# Editing a minibinder against a Microbacterium SRPBCC family protein

The target was an SRPBCC family protein from Microbacterium.

Target sequence: MFTVTEVVVIARSRSDVFAYLTDAGRRPEWDETVISETLTSAAPVGVGSTIHSRMRVMGREVEFDWRVTEFVPPGRMAIVSTRGTFPTSLLFDLADHAAGTRVSATIDGEPSGMLRLVEPMIEDTIRSTLATGLGRVVRILEA

Starting binder: DRRDRDRDRRDRERRERYRDELIERVREYFGDRGDVEEGLEAFIELFDTFEDLEELAAKLYNAVEEADDEEELLEALRRAAR

In silico complex, binder last:
């Protein structure tokens, strides 16, 4: 099991940042691993909502299904995988900051079997991709 | 140029970490289920074959993902090294 946390500060309100980060349709704009992402339950998003993602991870196209387990606008959203390569969870935690909003994004993953052999590569790729993605969010929202 | 040298150093350090951790994990995995030496040889050959770190990581991941058992894993690793 691995845990990755990346943090950025964005010079925008928590409400604006939260709305952007939690909009599944906007995910491909900043997360390079996501080809497309769609809310598959009825709008608006909340606890119990479902999401489908087509992703490209480490050269492979994969599909993930997610369920929203926490949703507290404008500060917190958590999702867990219900289908995918391995059990994965994502947490966005947003706090006020003197320069705007502090975003903490945490990914937990539980690769099993032979995937454990390459867990360090998986973790490092996810850390790099998440850091890059959050950097893009900063640039997009502060534009 | 300075950014290129810093990136290259970080990539070399990550590659060494991958190698050290992979060796440890292969010893643990194959020590109970198969030939440790054959497993180490196959994984290390990939490290010697691919200089680009992202390509190496993808090759390792794909070989592991494709395989259902240790024999298939060794075959997939050897195929990826070609």
């Amino acid at each position: 099991m691995f845990t990755v946390t990346e943090v950025v500060v964005i010079a925008r309100s928590r409400s604006d940042v939260f709305a952007y980060l939690t909009d599944a349709g906007r995910r491909p704009e900043w997360d390079e691993t996501v080809i497309s992402e769609t809310l598959t339950s009825a709008a608006p998003v909340g606890v119990g909502s479902t999401i489908h993602s087509r992703m490209r991870v480490m050269g492979r196209e994969v599909e993930f299904d997610w369920r929203v387990t926490e949703f507290v606008p404008p500060g917190r959203m958590a999702i867990v995988s219900t289908r995918g390569t391995f059990p994965t969870s994502l947490l966005f935690d947003l706090a006020d900051h003197a320069a705007g909003t502090r975003v903490s994004a945490t990914i937990d993953g539980e690769p099993s079997g032979m995937l454990r052999l390459v867990e360090p590569m998986i973790e490092d790729t996810i850390r790099s991709t998440l850091a890059t993605g959050l950097g893009r969010v900063v640039r997009i929202l502060e534009a | 140029d300075r950014r290129d040298r810093d990136r290259d150093r970080r990539d070399r350090e990550r590659r060494e970490r991958y190698r050290d951790e992979l060796i440890e994990r292969v010893r643990e995995y194959f020590g109970d289920r198969g030939d440790v030496e054959e497993g180490l040889e196959a994984f290390i050959e990939l490290f010697d074959t691919f200089e680009d770190l992202e390509e190496l990581a993808a090759k390792l991941y794909n070989a592991v993902e494709e395989a259902d058992d240790e024999e298939e894993l060794l075959e997939a690793l050897r195929r990826a090294a070609r």

Every structure and outcome here reflects a computational prediction, and none was measured in a lab.

## Step 1: Leu22→Tyr + Arg25→Gln

With Leu22→Tyr + Arg25→Gln installed, the design was predicted to be a poorer binder than the start. In the binder's first helix, Leu22 had rested against target Leu117 and Met121. The larger tyrosine traded Leu117 for target Pro120 and hydrogen-bonded to the Met121 backbone. Gln25 kept arginine's packing but lost its hydrogen bond to the backbone of target Arg116. Either change could have been responsible, and the start remained the working design.

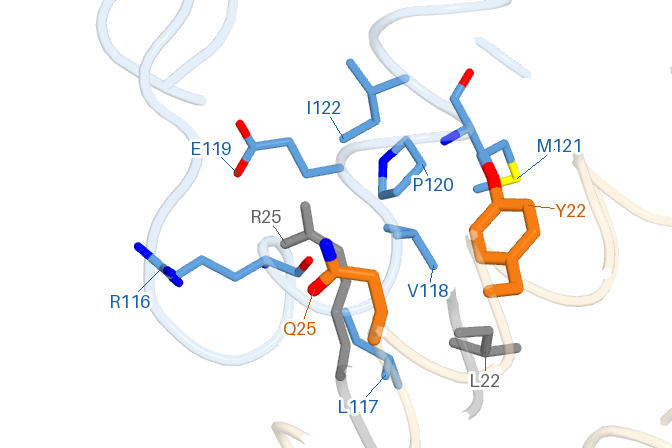
Leu22→Tyr and Arg25→Gln near target Arg116, Leu117, Pro120 and Met121, with old side chains in gray, new ones in orange and target residues in blue. Here and below, any dashes link polar atoms that lie close in one sampled model; some don't hold up in repeat predictions, and the text doesn't count them.

## Step 2: Arg25→Lys + Ala57→Trp

Relative to the working design, Arg25→Lys + Ala57→Trp weakened the modelled association. Lysine preserved the positive charge but lost both the hydrogen bond to target Arg116 and the contact with target Pro120, suggesting that arginine's reach mattered. In the binder's third helix, Trp57 met only target Met121, as alanine had, though its bulk may also have been a burden. Neither edit was kept.

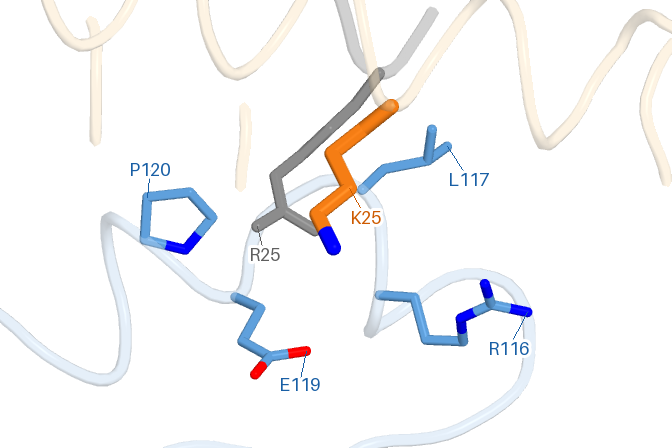
Arg25→Lys beside target Arg116, Leu117 and Pro120.

## Step 3: Ala57→Met + Glu65→Ala

For Ala57→Met + Glu65→Ala, the prediction was tighter binding. Met57 retained the contact with target Met121 and also reached target Met58, plausibly because a flexible, nonpolar chain fits well between methionines. Ala65 lay against target Arg60, as glutamate had, while binder Tyr61 slipped off target Leu115. Neither edit was tested alone, and both entered the working design.

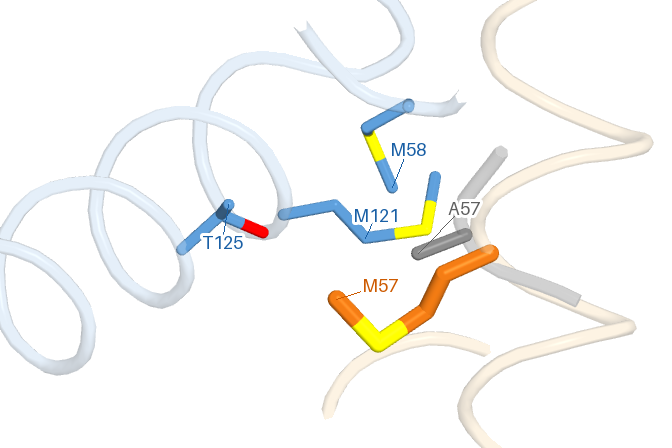
Ala57→Met with target Met58, Met121 and Thr125.

## Step 4: Glu21→Arg + Asn62→Phe

The Glu21→Arg + Asn62→Phe edits reduced predicted affinity. Binder position 21 touched target Pro120 with either charge. In the third helix, Asn62 had hydrogen-bonded to the backbone of target Met58. Phenylalanine could lean on Met58 and Arg60 but could not supply that bond, and binder Tyr61 and Ala65 lost touch with target Arg60. The ring may have disturbed this polar edge of the site. The pair was dropped.

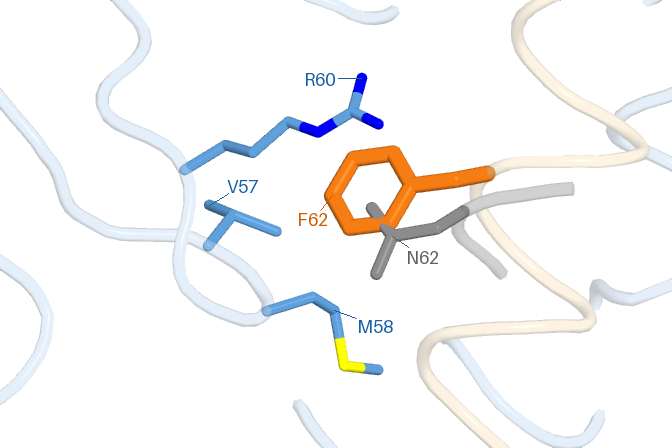
Asn62→Phe near target Val57, Met58 and Arg60.

## Step 5: Tyr18→Arg + Leu60→Ile

Tyr18→Arg + Leu60→Ile sent computed affinity sharply down. Tyr18, in the binder's first helix, had covered target Pro120 and Met121 while hydrogen-bonding to target Asp124. Arginine offered only a salt bridge to Asp124, and binder Arg17 lost its own bridge to that residue. Binder Glu21 and Leu22 also shed contacts, whereas Ile60 stayed against target Met121. This pointed toward the missing ring as the likelier cause. Neither edit was retained.

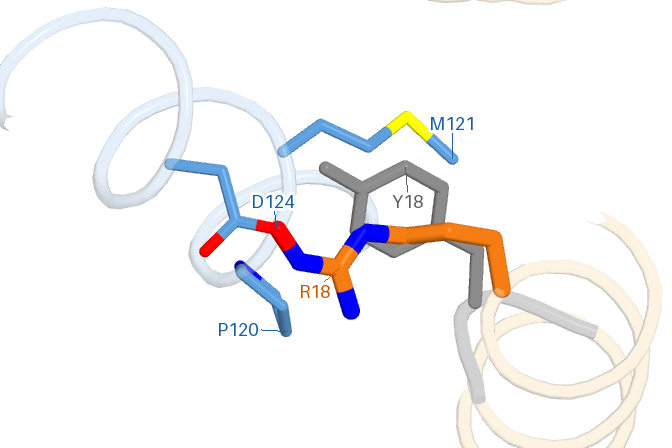
Tyr18→Arg with target Pro120, Met121 and Asp124.

## Step 6: Tyr18→Asp + Ala58→Glu

With Tyr18→Asp + Ala58→Glu in place, the design was expected to be a far weaker binder. It could not be placed reliably on the target, so its new contacts were unknown. Binder Ala58 had only grazed target Met58. Replacing Tyr18, however, removed a well-packed ring and would have put a negative charge near target Asp124, a plausible source of repulsion. The working design stood.

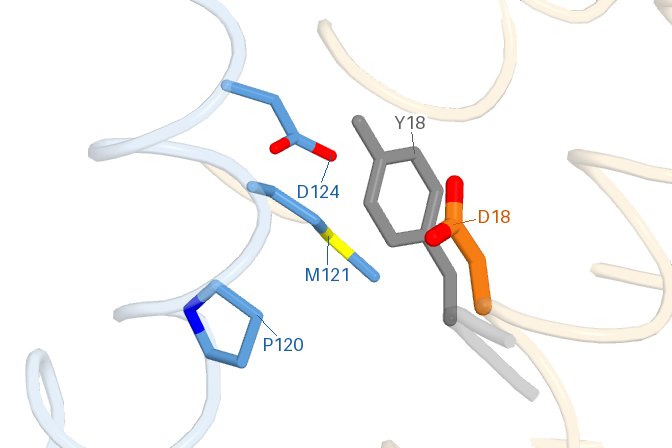
Tyr18→Asp with target Pro120, Met121 and Asp124.

## Step 7: Arg17→Gln + Asn62→Ser

Compared with the working design, Arg17→Gln + Asn62→Ser left the predicted association about the same. Gln17 gave up the salt bridge to target Asp124, which suggested that this bridge was dispensable or that its loss was offset. Ser62 hydrogen-bonded to target Arg60 in place of the Met58 backbone, and binder Tyr61 regained target Leu115. A small polar residue seemed acceptable at position 62, but the edits were not carried forward.

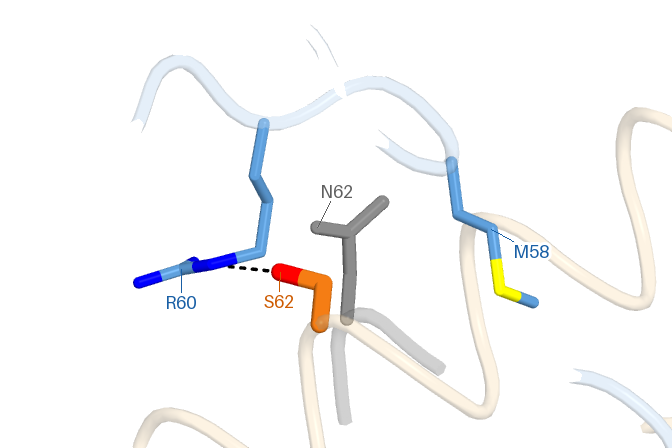
Asn62→Ser beside target Met58 and Arg60.

## Step 8: Arg14→Val + Leu22→Ser

For Arg14→Val + Leu22→Ser, the prediction was much looser binding. Binder position 14 only brushed target Asp124 before and after. Leu22 had nestled against target Leu117, which the short, polar serine hardly reached. Losing that hydrophobic pairing was the more likely explanation, although valine is also less favorable in a helix than arginine. Both edits were discarded.

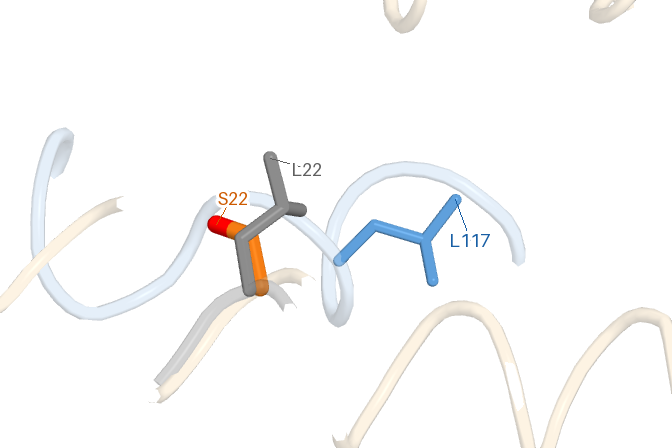
Leu22→Ser next to target Leu117.

## Step 9: Tyr18→Arg + Arg25→Lys

The Tyr18→Arg + Arg25→Lys edits greatly reduced predicted affinity. No dependable bound arrangement emerged, so only the old contacts could be read. Tyr18 and Arg25 had each combined packing with a hydrogen bond along the target helix that carries Arg116 and Asp124. Tyr18→Arg had now fared badly with different partners, strengthening the inference that the tyrosine was an anchor. The working design was unchanged.

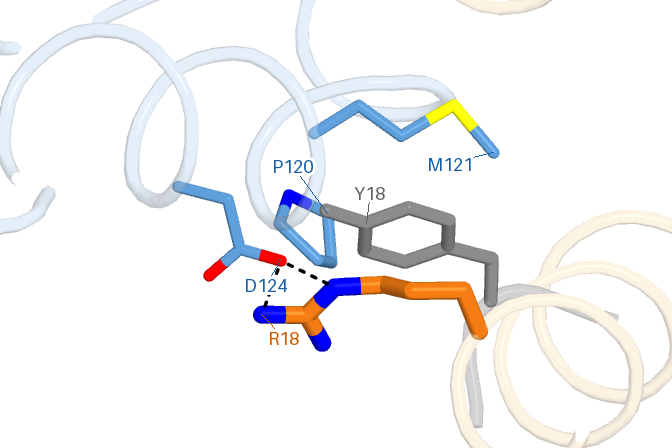
Tyr18→Arg alongside target Pro120, Met121 and Asp124.

## Step 10: Arg14→Lys + Asp68→Ile

Arg14→Lys + Asp68→Ile left computed affinity roughly flat. Binder position 14 remained at the fringe of target Asp124, and loop position 68 at the fringe of target Met114. Making the loop residue hydrophobic built no real contact, perhaps because it sat too far out. The pair was set aside.

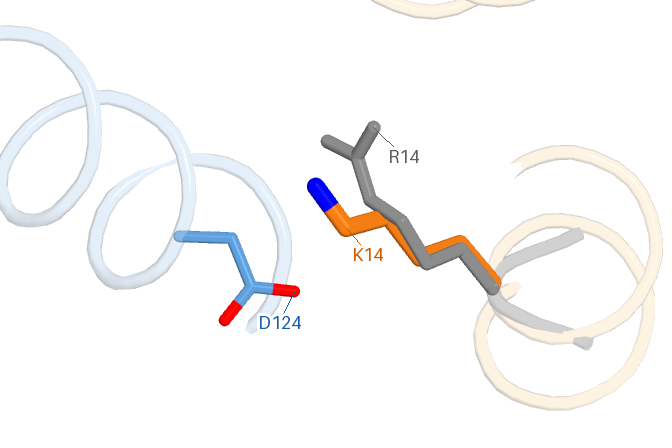
Arg14→Lys near target Asp124.

## Step 11: Phe43→Leu + Asn62→Arg

Carrying Phe43→Leu + Asn62→Arg, the design was predicted to be an inferior binder. Phe43 had reached from the binder's second helix to target Leu117, a contact the smaller leucine did not sustain. Arg62 lost the hydrogen bond to the target Met58 backbone and brought a positive charge close to target Arg60. Lost packing and repulsion could both have contributed, and neither edit was kept.

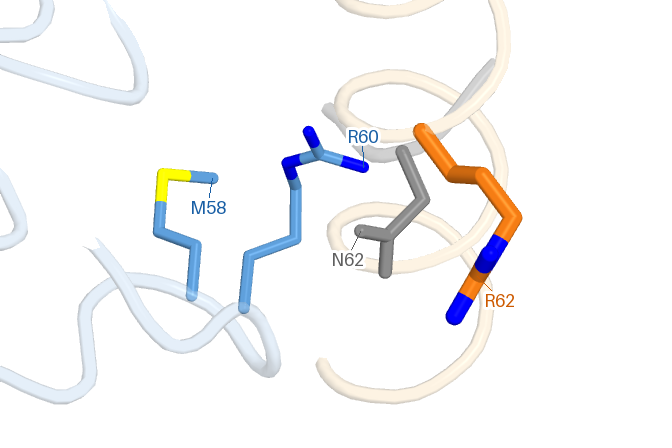
Asn62→Arg with target Met58 and Arg60.

## Step 12: Val64→Ala + Glu66→Asp

Relative to the working design, Val64→Ala + Glu66→Asp strengthened the modelled association. Both edits shortened side chains in the binder's third helix. Ala64 held on to target Met114 and Leu115 but gave up Val118, while Asp66 preserved the salt bridge to target Arg60. Binder Tyr61 regained target Leu115, but that had also happened in rejected variants, so the contacts did not clearly explain the gain. Smaller residues may have let the helix settle more comfortably. Both joined the working design.

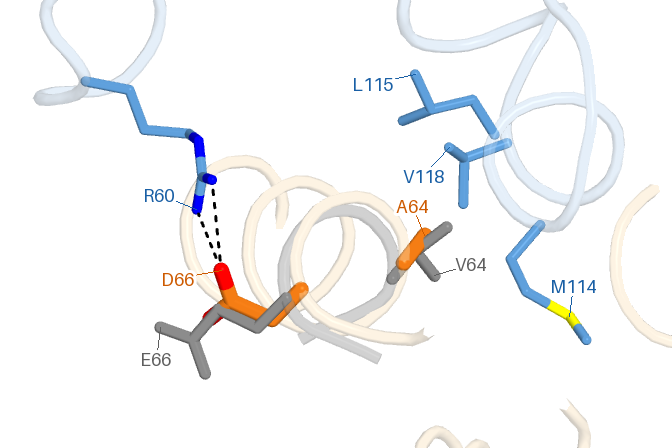
Val64→Ala and Glu66→Asp with target Arg60, Met114, Leu115 and Val118.

## Step 13: Arg19→Leu + Ile44→Val

For Arg19→Leu + Ile44→Val, the prediction was binding much like that of the working design. These positions, in the binder's first and second helices, made no lasting target contact in either form. Elsewhere, binder Tyr61 picked up target Val57 and binder Tyr29 let go of target Met114. The edits were not adopted.

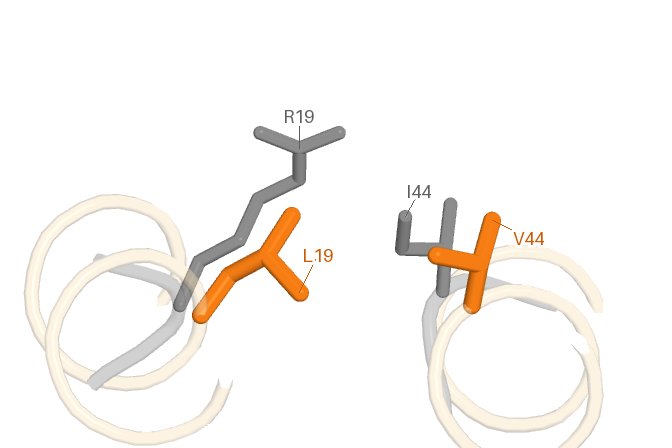
Arg19→Leu and Ile44→Val, with no target residue near enough to be drawn.

## Step 14: Leu22→Thr + Met57→Gln

The Leu22→Thr + Met57→Gln edits lowered expected affinity. Thr22 scarcely reached target Leu117. Gln57 kept target Met121 and hydrogen-bonded to target Thr125, but it lost target Met58, and binder Asn62 lost its bond to that residue's backbone. Gains elsewhere, including a salt bridge from binder Arg14 to target Asp124, apparently did not repay the cost of making these hydrophobic positions polar. Leu22 and Met57 stayed.

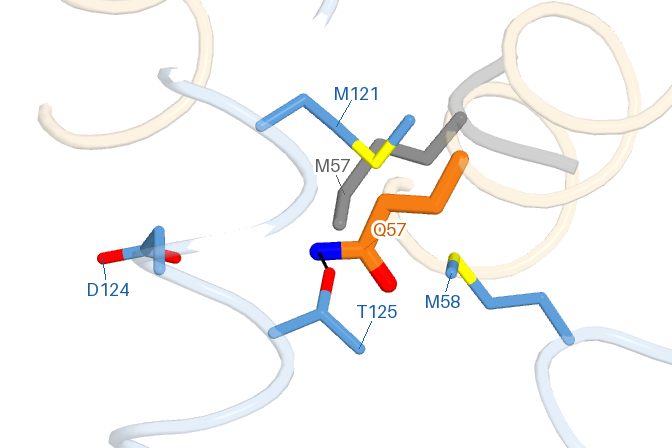
Met57→Gln among target Met58, Met121, Asp124 and Thr125.

## Step 15: Asp20→Phe + Glu70→Tyr

Asp20→Phe + Glu70→Tyr moved computed affinity up. The edited residues' own contacts did not explain why: position 20 never engaged the target steadily, and Tyr70, in the binder's fourth helix, only skimmed target Met114, as glutamate had. The effect may have been indirect. Binder Val26 and Phe30 now met target Leu117, and Phe30 replaced binder Tyr29 against target Met114. Both edits were taken into the working design.

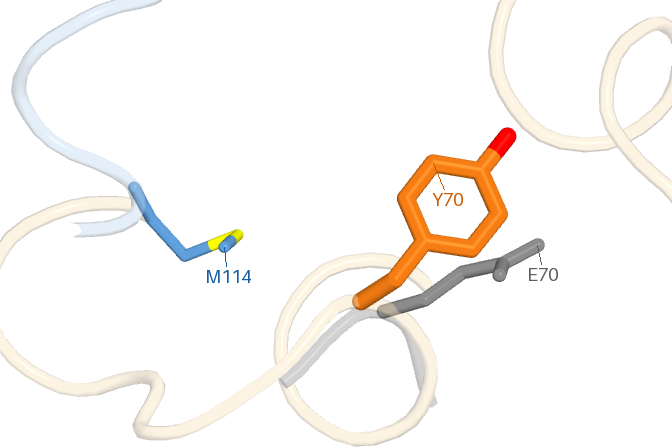
Glu70→Tyr near target Met114.

## Step 16: Asp69→Glu + Tyr70→Arg

With Asp69→Glu + Tyr70→Arg installed, the design was predicted to be a much poorer binder. Its position on the target became uncertain. Binder loop residue Asp69 and its neighbor Tyr70 had made only glancing contact with target Met114, too little to explain so large a drop. The edits may have disturbed the turn into the fourth helix, and they were rejected.

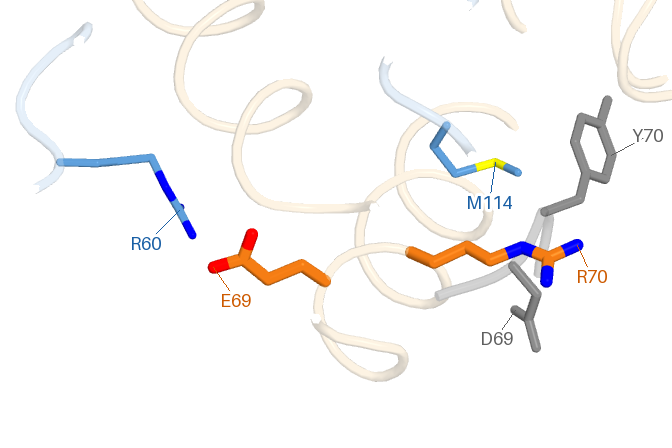
Asp69→Glu and Tyr70→Arg laid onto the earlier design's pose, with target Arg60 and Met114.

## The final design

The best design came from step 15 and was predicted to bind far better than the start, with a confidently modelled interface. It carried Asp20→Phe + Ala57→Met + Val64→Ala + Glu65→Ala + Glu66→Asp + Glu70→Tyr.

Final binder: DRRDRDRDRRDRERRERYRFELIERVREYFGDRGDVEEGLEAFIELFDTFEDLEELMAKLYNAAADADDYEELLEALRRAAR

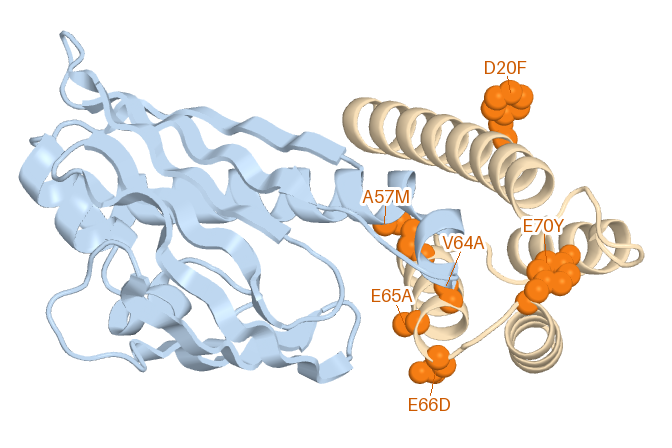
The whole final complex, with the target in pale blue, the binder in pale orange and side chains that differ from the start as orange spheres.

## What this target wants from a binder

The predictions favored hydrophobic cover for the target's helical stretch from Met114 to Ile122. Binder Leu22, Val26, Tyr29, Phe30 and Phe43 surrounded target Leu117, while binder Phe30, a small Ala64 and Leu73 met target Met114. Binder Leu60 and a flexible Met57 covered target Met121, with Met57 and Tyr61 extending to target Met58.

Around that patch, they favored side chains that both pack and hydrogen-bond: above all binder Tyr18 by target Asp124, and probably binder Arg25 by the target Arg116 backbone. Near target Arg60, the preferred designs had a small polar residue at binder position 62 and an acidic one at 66.

The predictions argued against charged replacements for binder Tyr18, small polar residues or tyrosine at 22, shorter side chains at 25 or 43, tryptophan or glutamine at 57, and phenylalanine or arginine at 62. Positions 69 and 70 also called for care despite their slight contact. Because every edit came paired with another, these single-position preferences remain inferences.